Biochemist: The target is immunoglobulin domain-containing protein oig-4, from Protostomia: MSFRLWGRCIFFFCFLLEAIDSRGGRRGGKGKGKSNLQFAQVAEFSLVQTVLSDNRSAQIITGSHFSQTYRLGYKLLIICKARGDPRPTIKWYKEGAEIQPKASIHYYEKPIENDTIWSKLEVDPATMGDQGVYACVANNPHGVMAKNFKAEYTY

The starting nanobody, numbered sequentially like the target, is: QVQLQESGGGLVQAGGSLRLSCAASERTFSIYGMGWFRQGPGKEREFAAAIFRYGGITYYADSVKGRFTISRDNDKNTVYLQMNSLKPDDTAVYYCAANTLGSLNKGLRPERFDYWGQGTQVTVSS

A model of the two together, with the target as the first chain:
Amino acid sequence: MSFRLWGRCIFFFCFLLEAIDSRGGRRGGKGKGKSNLQFAQVAEFSLVQTVLSDNRSAQIITGSHFSQTYRLGYKLLIICKARGDPRPTIKWYKEGAEIQPKASIHYYEKPIENDTIWSKLEVDPATMGDQGVYACVANNPHGVMAKNFKAEYTY
Amino acid sequence: QVQLQESGGGLVQAGGSLRLSCAASERTFSIYGMGWFRQGPGKEREFAAAIFRYGGITYYADSVKGRFTISRDNDKNTVYLQMNSLKPDDTAVYYCAANTLGSLNKGLRPERFDYWGQGTQVTVSS
């Protein structure tokens, strides 16, 4: 196993946490390295710099669980939270198509800090036709990321 | 397995236009992010353009931005690269590629793509 490499989104994600970059990671110039990273003590400066440069891309940092079970007549709620520089936008899709506004469908969003957006898709009341695969898509000039959710009613 | 086949390459004068097509054999084409890469003589394969699986979202290398347009037709399992204002430096073998990653950004590296076509030659004469 290893340490990873590119496609190492994992690796890059791990730090993130983090990440120091938010503040100045802009384009870390040369070296990217930040060899004092606690968990890895990564000695390769260029590796750390690549992670920092990827942090501007829109990324979904939290979201609802993949499996979303709802009761007929009650609410279906799905949440995504994304971060990026500039702050991403979020759009919601069902079965590949962008979801259009309807009486039972509500969108809520909240900008958080200067780089993060929280978004909730609410279907109220939810019916049998609301089953299917949903996605939230976070997008900014530097990248795009999607997370999928499978909604099913319970009998 | 998806199989990719490019077409539309050829010889064109500088300033001209050319449209590349990439047909996919897999009916689940809509689940892939698609990209075009190119490799000039003596150079490494480099990213040119990509299109995300949702929303028609696209990314371009700085060297082609404003001149090239990537698009896709999921009903025909085909991705296109419209190349305008071509320059001799655009001479390369162009490769179509597909991945299943849930994200795209500028500067995608070839290692992030799972499936590749055989390539089509584009030659731009001065």

Structural biologist: Every structure and every effect on binding here comes from a computer model's judgment of the interface, not from measurement.

Biochemist: What happens with F52Q+Y54F, in the nanobody's CDR2 loop?

Structural biologist: F52 rests on the target's V137, V144 and A146. Y54 lies against the target's Y93, G96, A135, V137 and A146, and hydrogen-bonds to N148. The pair is predicted to diminish binding, and the model cannot place the nanobody reliably. One change puts a polar amide on a greasy surface and the other removes a hydrogen-bonding hydroxyl, so either could be responsible.

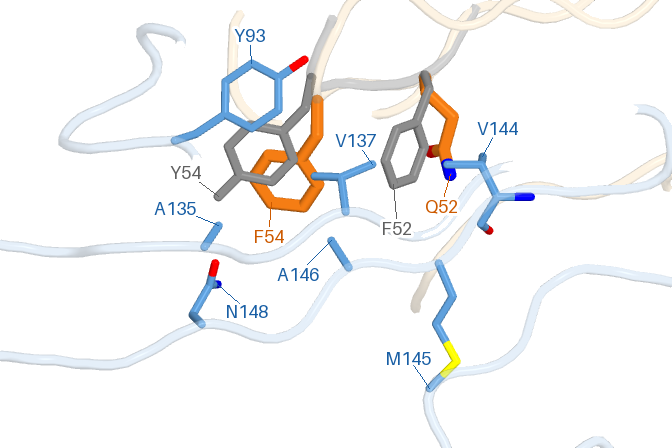
F52Q+Y54F near the target's V137, A146 and N148, with old side chains gray, new ones orange and target residues blue. In every panel, a dashed line is a polar contact in that particular model; the text goes by what most predictions agree on, which may be fewer bonds.

Biochemist: How about N105V, in CDR3?

Structural biologist: N105 only grazes the target's D54, S57, H142 and G143. Predicted affinity is essentially unchanged, so the starting design remains the incumbent. Valine leans on the target's D54, and the nanobody shifts so that its R112 meets the target's T50, with no evident net benefit.

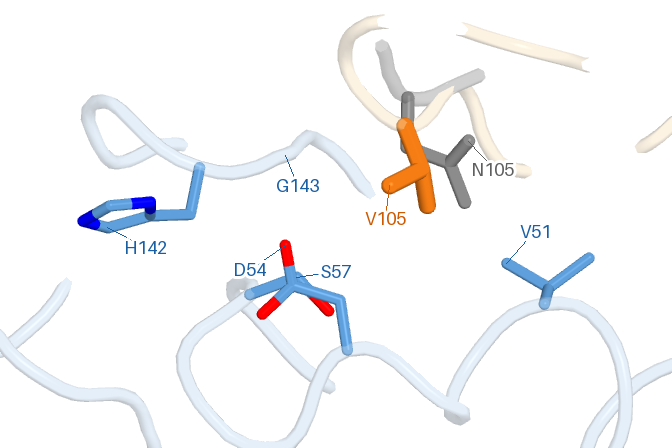
N105V beside the target's D54, S57 and H142.

Biochemist: And G55F+S103I?

Structural biologist: G55, in CDR2, brushes the target's Y93, while S103, in CDR3, sits against the target's M145. The calculation disfavors this design and gives no trustworthy pose. A ring in place of glycine may crowd the loop or restrict its backbone, but the isoleucine could also be at fault.

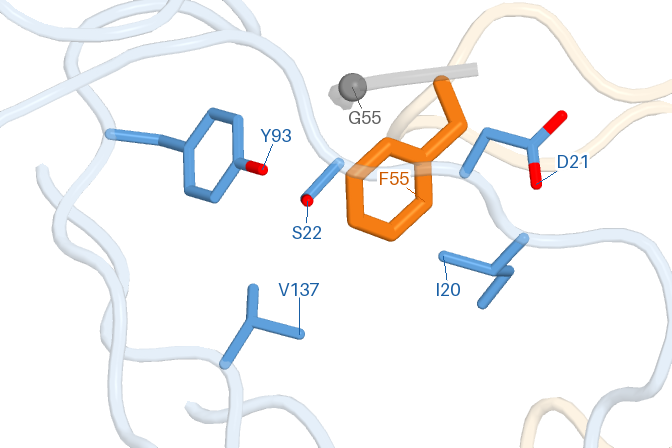
G55F with the target's Y93 and V137.

Biochemist: What does F52S do by itself?

Structural biologist: It replaces the ring covering the target's V137, V144 and A146. This design is expected to be a weaker binder, and its placement becomes uncertain. Serine is small and polar, so it probably leaves that hydrophobic patch poorly covered.

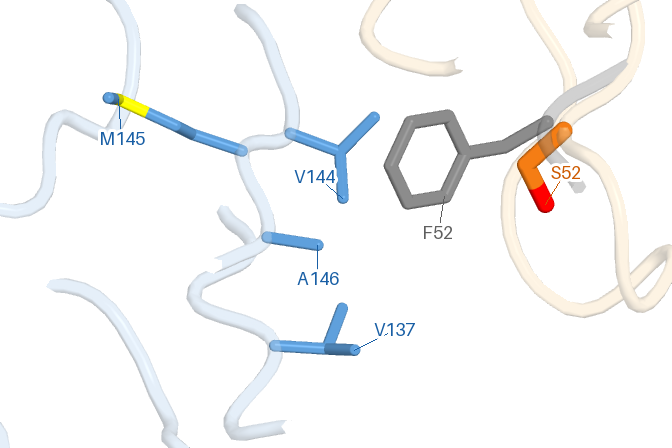
F52S facing the target's V137, V144 and A146.

Biochemist: What about F52P+I57K?

Structural biologist: Next to F52's patch, I57 of CDR2 touches the target's N139 and V144. Predicted affinity decreases, with no dependable binding geometry. Proline removes the ring and constrains the backbone, while lysine brings charge near a valine. Their effects cannot be separated here.

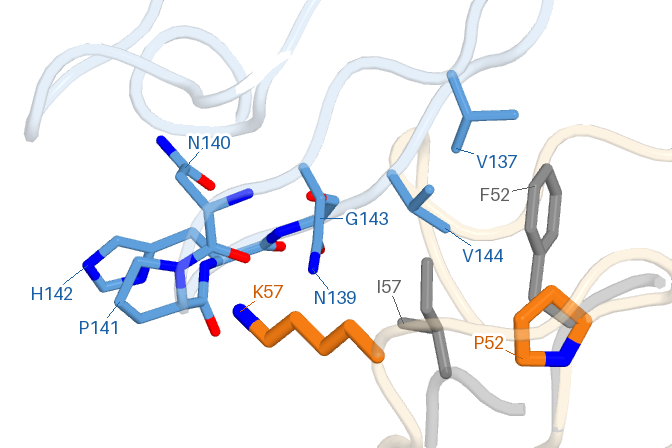
F52P+I57K near the target's V137, N139 and V144.

Biochemist: How does Y54K+L104Y fare?

Structural biologist: Y54 spans the target's surface from Y93 to N148, and L104, in CDR3, makes a backbone-to-backbone hydrogen bond with the target's V144. The combination is computed to be unfavorable, and the model settles on no convincing complex. Lysine would be a poor substitute for tyrosine's flat face, though the change at 104 may contribute too.

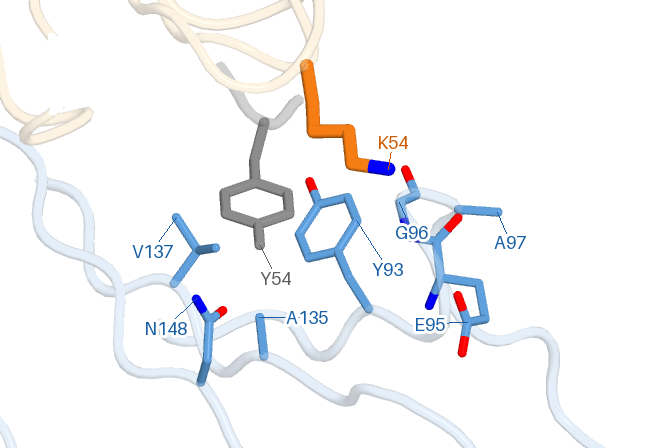
Y54K among the target's Y93, G96, A135 and N148.

Biochemist: What comes of S103R+G107A, both in CDR3?

Structural biologist: S103 contacts the target's M145, and G107 has no consistent partner. Together the changes are predicted to boost binding, making this the incumbent. R103 keeps the M145 contact, reaches the target's Q59 and hydrogen-bonds to the backbone of the target's D54, which A107 just skims. Arginine's long stem and polar tip plausibly suit this mixed surface, but alanine might also help by stiffening the loop.

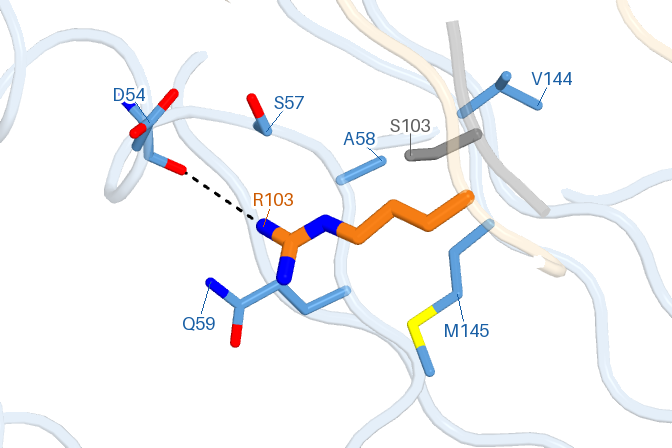
S103R with the target's D54, Q59 and M145.

Biochemist: On that background, what about Y54W+I57V?

Structural biologist: Y54 has its broad contact and its hydrogen bond to the target's N148, and I57 touches the target's N139 and V144. The calculation disfavors the pair, leaving the docking unresolved. Tryptophan is bulkier and lacks the hydroxyl, and valine has less reach, so even these conservative changes may spoil the fit.

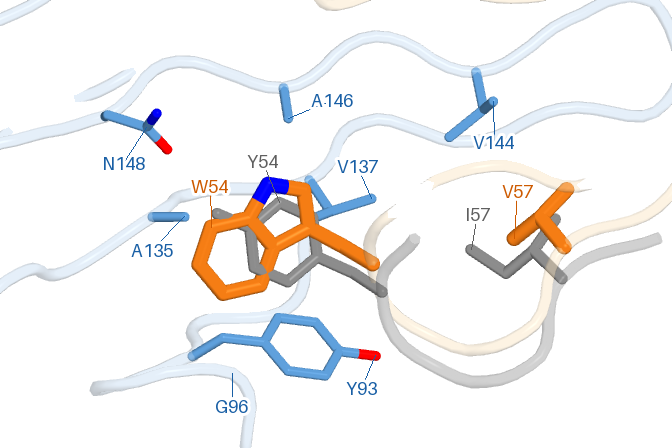
Y54W+I57V against the target's Y93, V137, V144 and N148.

Biochemist: And N105L?

Structural biologist: In the incumbent, N105 hydrogen-bonds to the target's D54 and S57. Predicted affinity increases greatly, and this becomes the incumbent. Leucine rests against the target's D54. The nanobody's Y32, in CDR1, now contacts the target's A146 and N148 and hydrogen-bonds to the latter, while the nanobody's Y59 gives up hydrogen bonds to the target's N139, N140 and G143.

Leucine may let the nanobody settle more favorably. Valine's neutral result suggests that being hydrophobic is not enough, although that design also lacks R103 and A107.

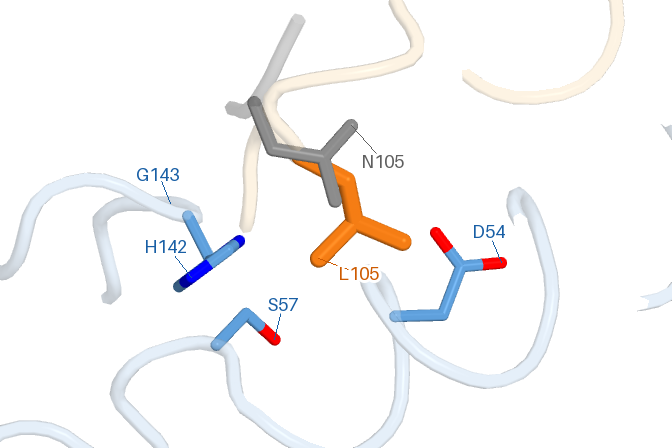
N105L beside the target's D54, S57 and H142.

Biochemist: What does L104Y do alone?

Structural biologist: L104 holds the target's V144 through its backbone. The change is predicted to diminish binding sharply. Tyrosine keeps that bond and adds packing on V144, but the pose moves and the nanobody's Y32 loses the target's A146 and N148. Accommodating the larger ring seems to cost more elsewhere than it gains locally.

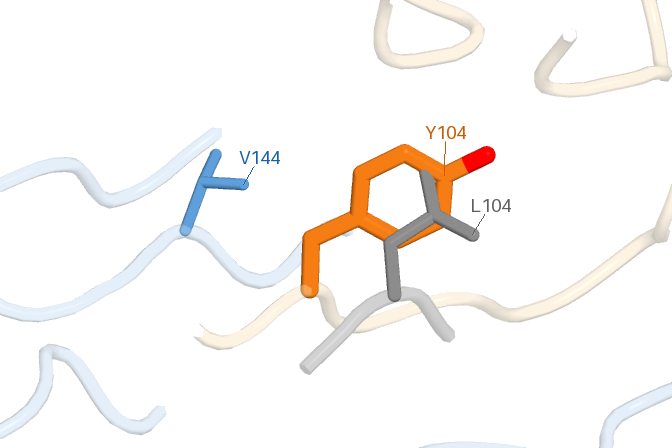
L104Y next to the target's V144.

Biochemist: What about E111Q+R112Q, further along CDR3?

Structural biologist: E111 has no regular target contact, and R112 forms a salt bridge with the target's D54. This design is expected to be a stronger binder and takes over as the incumbent. The pose adjusts, with Q111 grazing the target's L47 and V48, and both Q112 and L105 meeting the target's V51. R103 gains hydrogen bonds to the target's backbone at L52 and D54, while the nanobody's R109 loses its own salt bridge to D54. Neutral side chains may sit more comfortably along this nonpolar stretch, though neither change is tested alone.

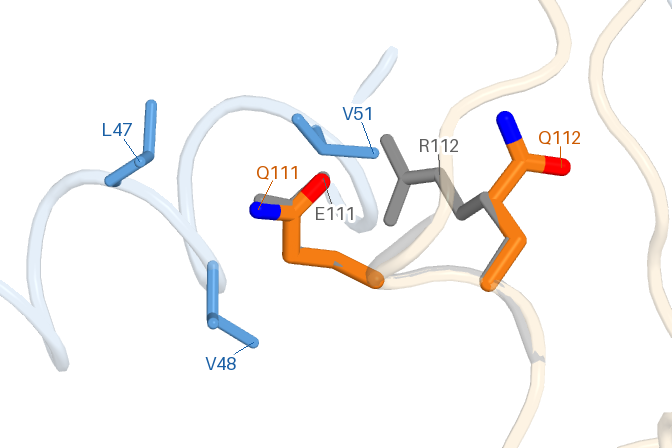
E111Q+R112Q near the target's L47, V48 and V51.

Biochemist: How does L105E+D114K compare?

Structural biologist: L105 lies against the target's V51 and D54, whereas D114, in CDR3, makes no lasting contact. The pair is computed to be highly unfavorable. E105 touches the target's S53 and hydrogen-bonds to D54's backbone, and K114 finds no partner. The nanobody shifts, its Y59 gaining bonds to the target's G143 and V144 as its Y32 leaves A146 and N148. Glutamate beside an aspartate may be repelled, but an indirect effect of lysine remains possible.

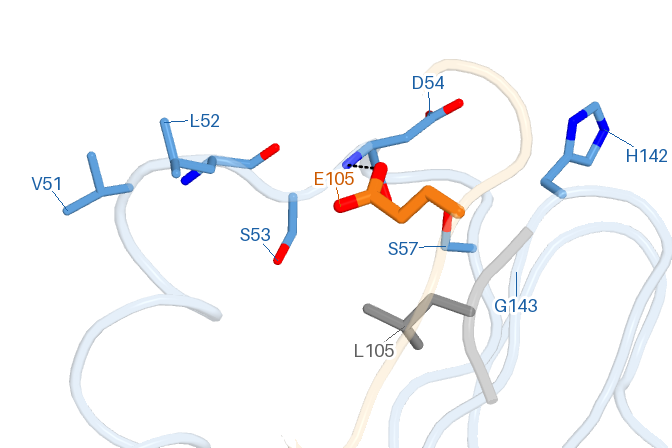
L105E with the target's V51, S53 and D54.

Biochemist: And L104Y, now that Q111 and Q112 are present?

Structural biologist: L104 still makes its backbone bond to the target's V144. Predicted affinity decreases steeply. Tyrosine again keeps the bond and packs on V144, but the nanobody moves, taking its Y32 off the target's A146 and N148 and its F52 off M145. The repetition supports the idea that this ring disturbs the wider fit.

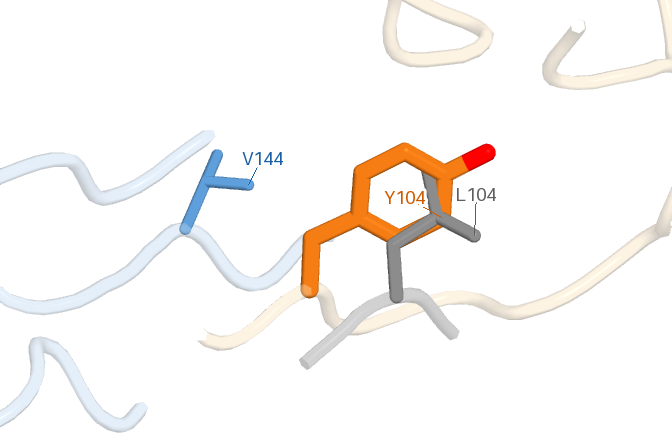
L104Y alongside the target's V144.

Biochemist: What happens with Y54W+R103P?

Structural biologist: Y54 covers the patch around the target's Y93 and bonds to N148. R103 hydrogen-bonds to the target's backbone at L52, D54, S57 and A58, and lies on Q59 and M145. The calculation strongly disfavors this design, and no credible pose emerges. Proline cannot supply arginine's hydrogen bonds and may distort CDR3, while tryptophan may fit its site poorly.

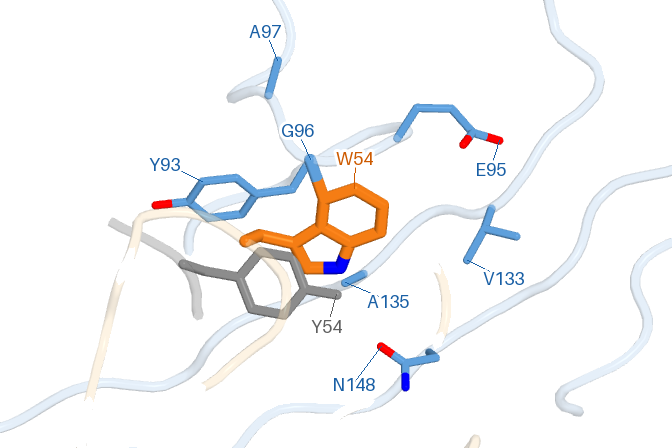
Y54W near the target's Y93, G96, A135 and N148.

Biochemist: What about I57Y+L104Y?

Structural biologist: Both residues meet the target's V144, I57 by packing and L104 through its backbone. This is expected to be a much weaker binder. Y57 contacts the target's N139 and V144, and Y104 retains the backbone bond. The pose slides, however, separating Y32 from the target's A146 and N148, and R103 from L52. L104Y alone behaves similarly, so this says little about I57Y.

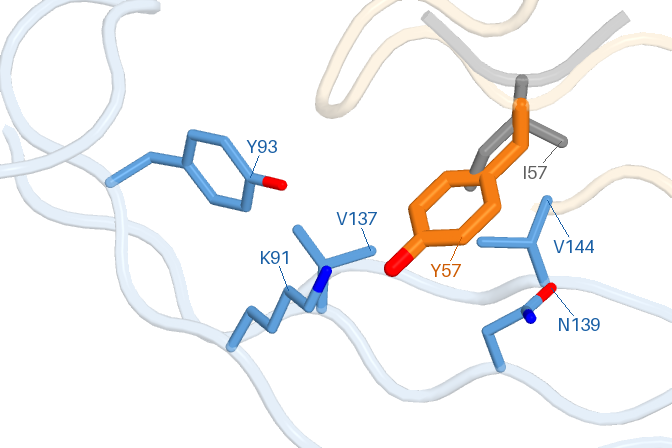
I57Y with the target's V137, N139 and V144.

Biochemist: And F52Y+Y54L?

Structural biologist: Here F52 sits on the target's V144, M145 and A146, and Y54 on the neighboring patch that includes Y93 and N148. The changes are predicted to diminish binding severely, and the model has no firm placement. A hydroxyl at 52 could be awkward to bury, and leucine at 54 offers neither a ring nor a side-chain hydrogen bond.

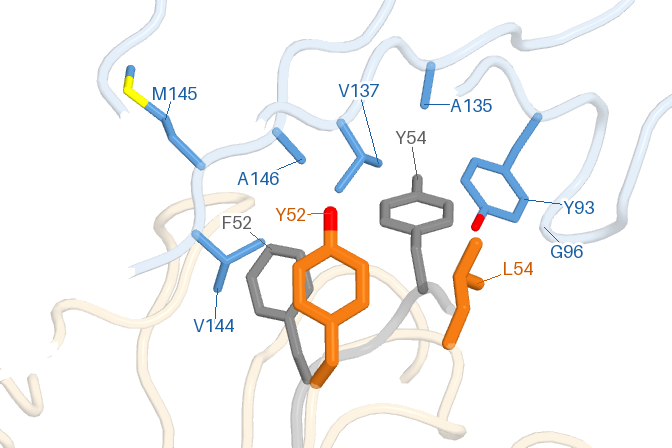
F52Y+Y54L facing the target's Y93, V137, V144 and A146.

Biochemist: How does L101S+K106R fare, in CDR3?

Structural biologist: L101 has no stable target contact. K106 rests on the target's H142 and shares a backbone hydrogen bond with it. The calculation favors this design, which becomes the incumbent. S101 stays clear of the target, and R106 keeps both H142 interactions. A shift restores the salt bridge from the nanobody's R109 to the target's D54, while R103 loses its bonds to the target's L52 and D54 backbone and L105 leaves V51. With contacts traded both ways, the cause of the gain is unclear.

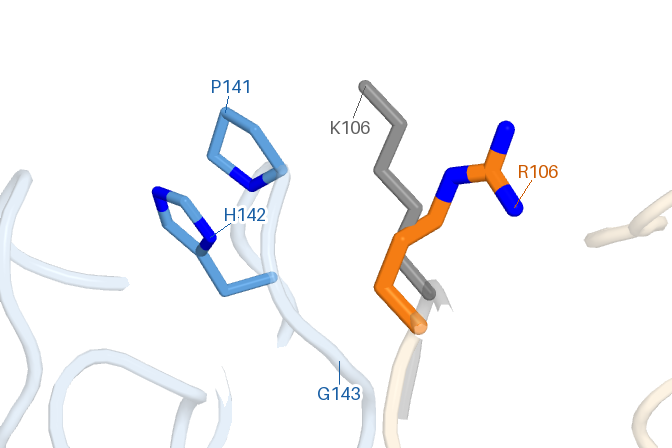
K106R beside the target's P141, H142 and G143.

Biochemist: What does F52L do?

Structural biologist: F52 now covers the target's V137, V144, M145 and A146. Predicted affinity decreases dramatically. Leucine reaches only V144, and the nanobody repositions. R103 trades its bond to the target's A58 for a salt bridge and backbone bond with D54, R106 meets the target's P141, and R109 loses its salt bridge. Leucine is hydrophobic, so what this position needs is probably the ring's breadth as well.

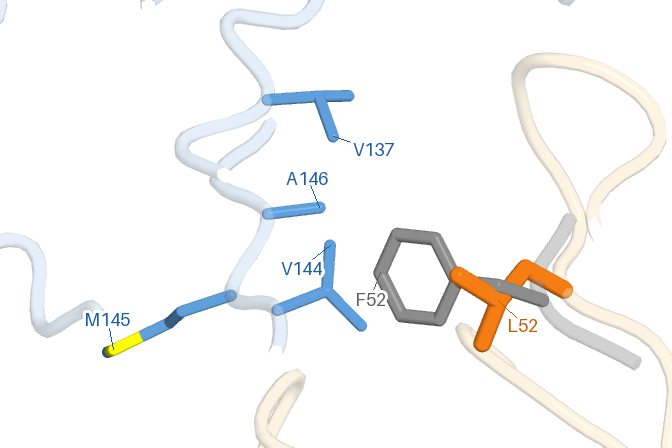
F52L against the target's V137, V144, M145 and A146.

Biochemist: Which design comes out best overall?

Structural biologist: The one carrying L101S+S103R+N105L+K106R+G107A+E111Q+R112Q. It has a confidently modelled interface and is expected to be a much stronger binder than the start: QVQLQESGGGLVQAGGSLRLSCAASERTFSIYGMGWFRQGPGKEREFAAAIFRYGGITYYADSVKGRFTISRDNDKNTVYLQMNSLKPDDTAVYYCAANTSGRLLRALRPQQFDYWGQGTQVTVSS

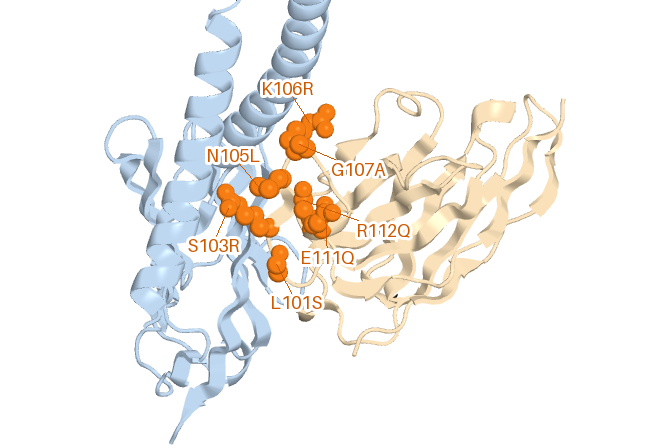
The final complex, with the target pale blue, the nanobody pale orange and the changed side chains as orange spheres.

Biochemist: So what does this target want from a binder?

Structural biologist: The predictions favor aromatic coverage of its strand surface. The nanobody's F52 covers V137, V144, M145 and A146, and its Y54 spans Y93 through to a hydrogen bond with N148. Y32 also engages N148, and Y59 rests on V144. Every design altering position 52 or 54 is disfavored, although 54 is never changed alone.

In CDR3, they favor backbone hydrogen bonds from G102, L104 and R106 to the target's A146, V144 and H142. The best design also has a long arginine at 103 reaching the target's S57, A58, Q59 and M145, leucine at 105 and arginine at 109 against the target's D54, and neutral glutamines at 111 and 112.

They argue against smaller side chains at 52, tyrosine at 104 and, less certainly, an acid at 105. A new local contact appears to be a poor bargain when it pulls Y32 away from the target's A146 and N148.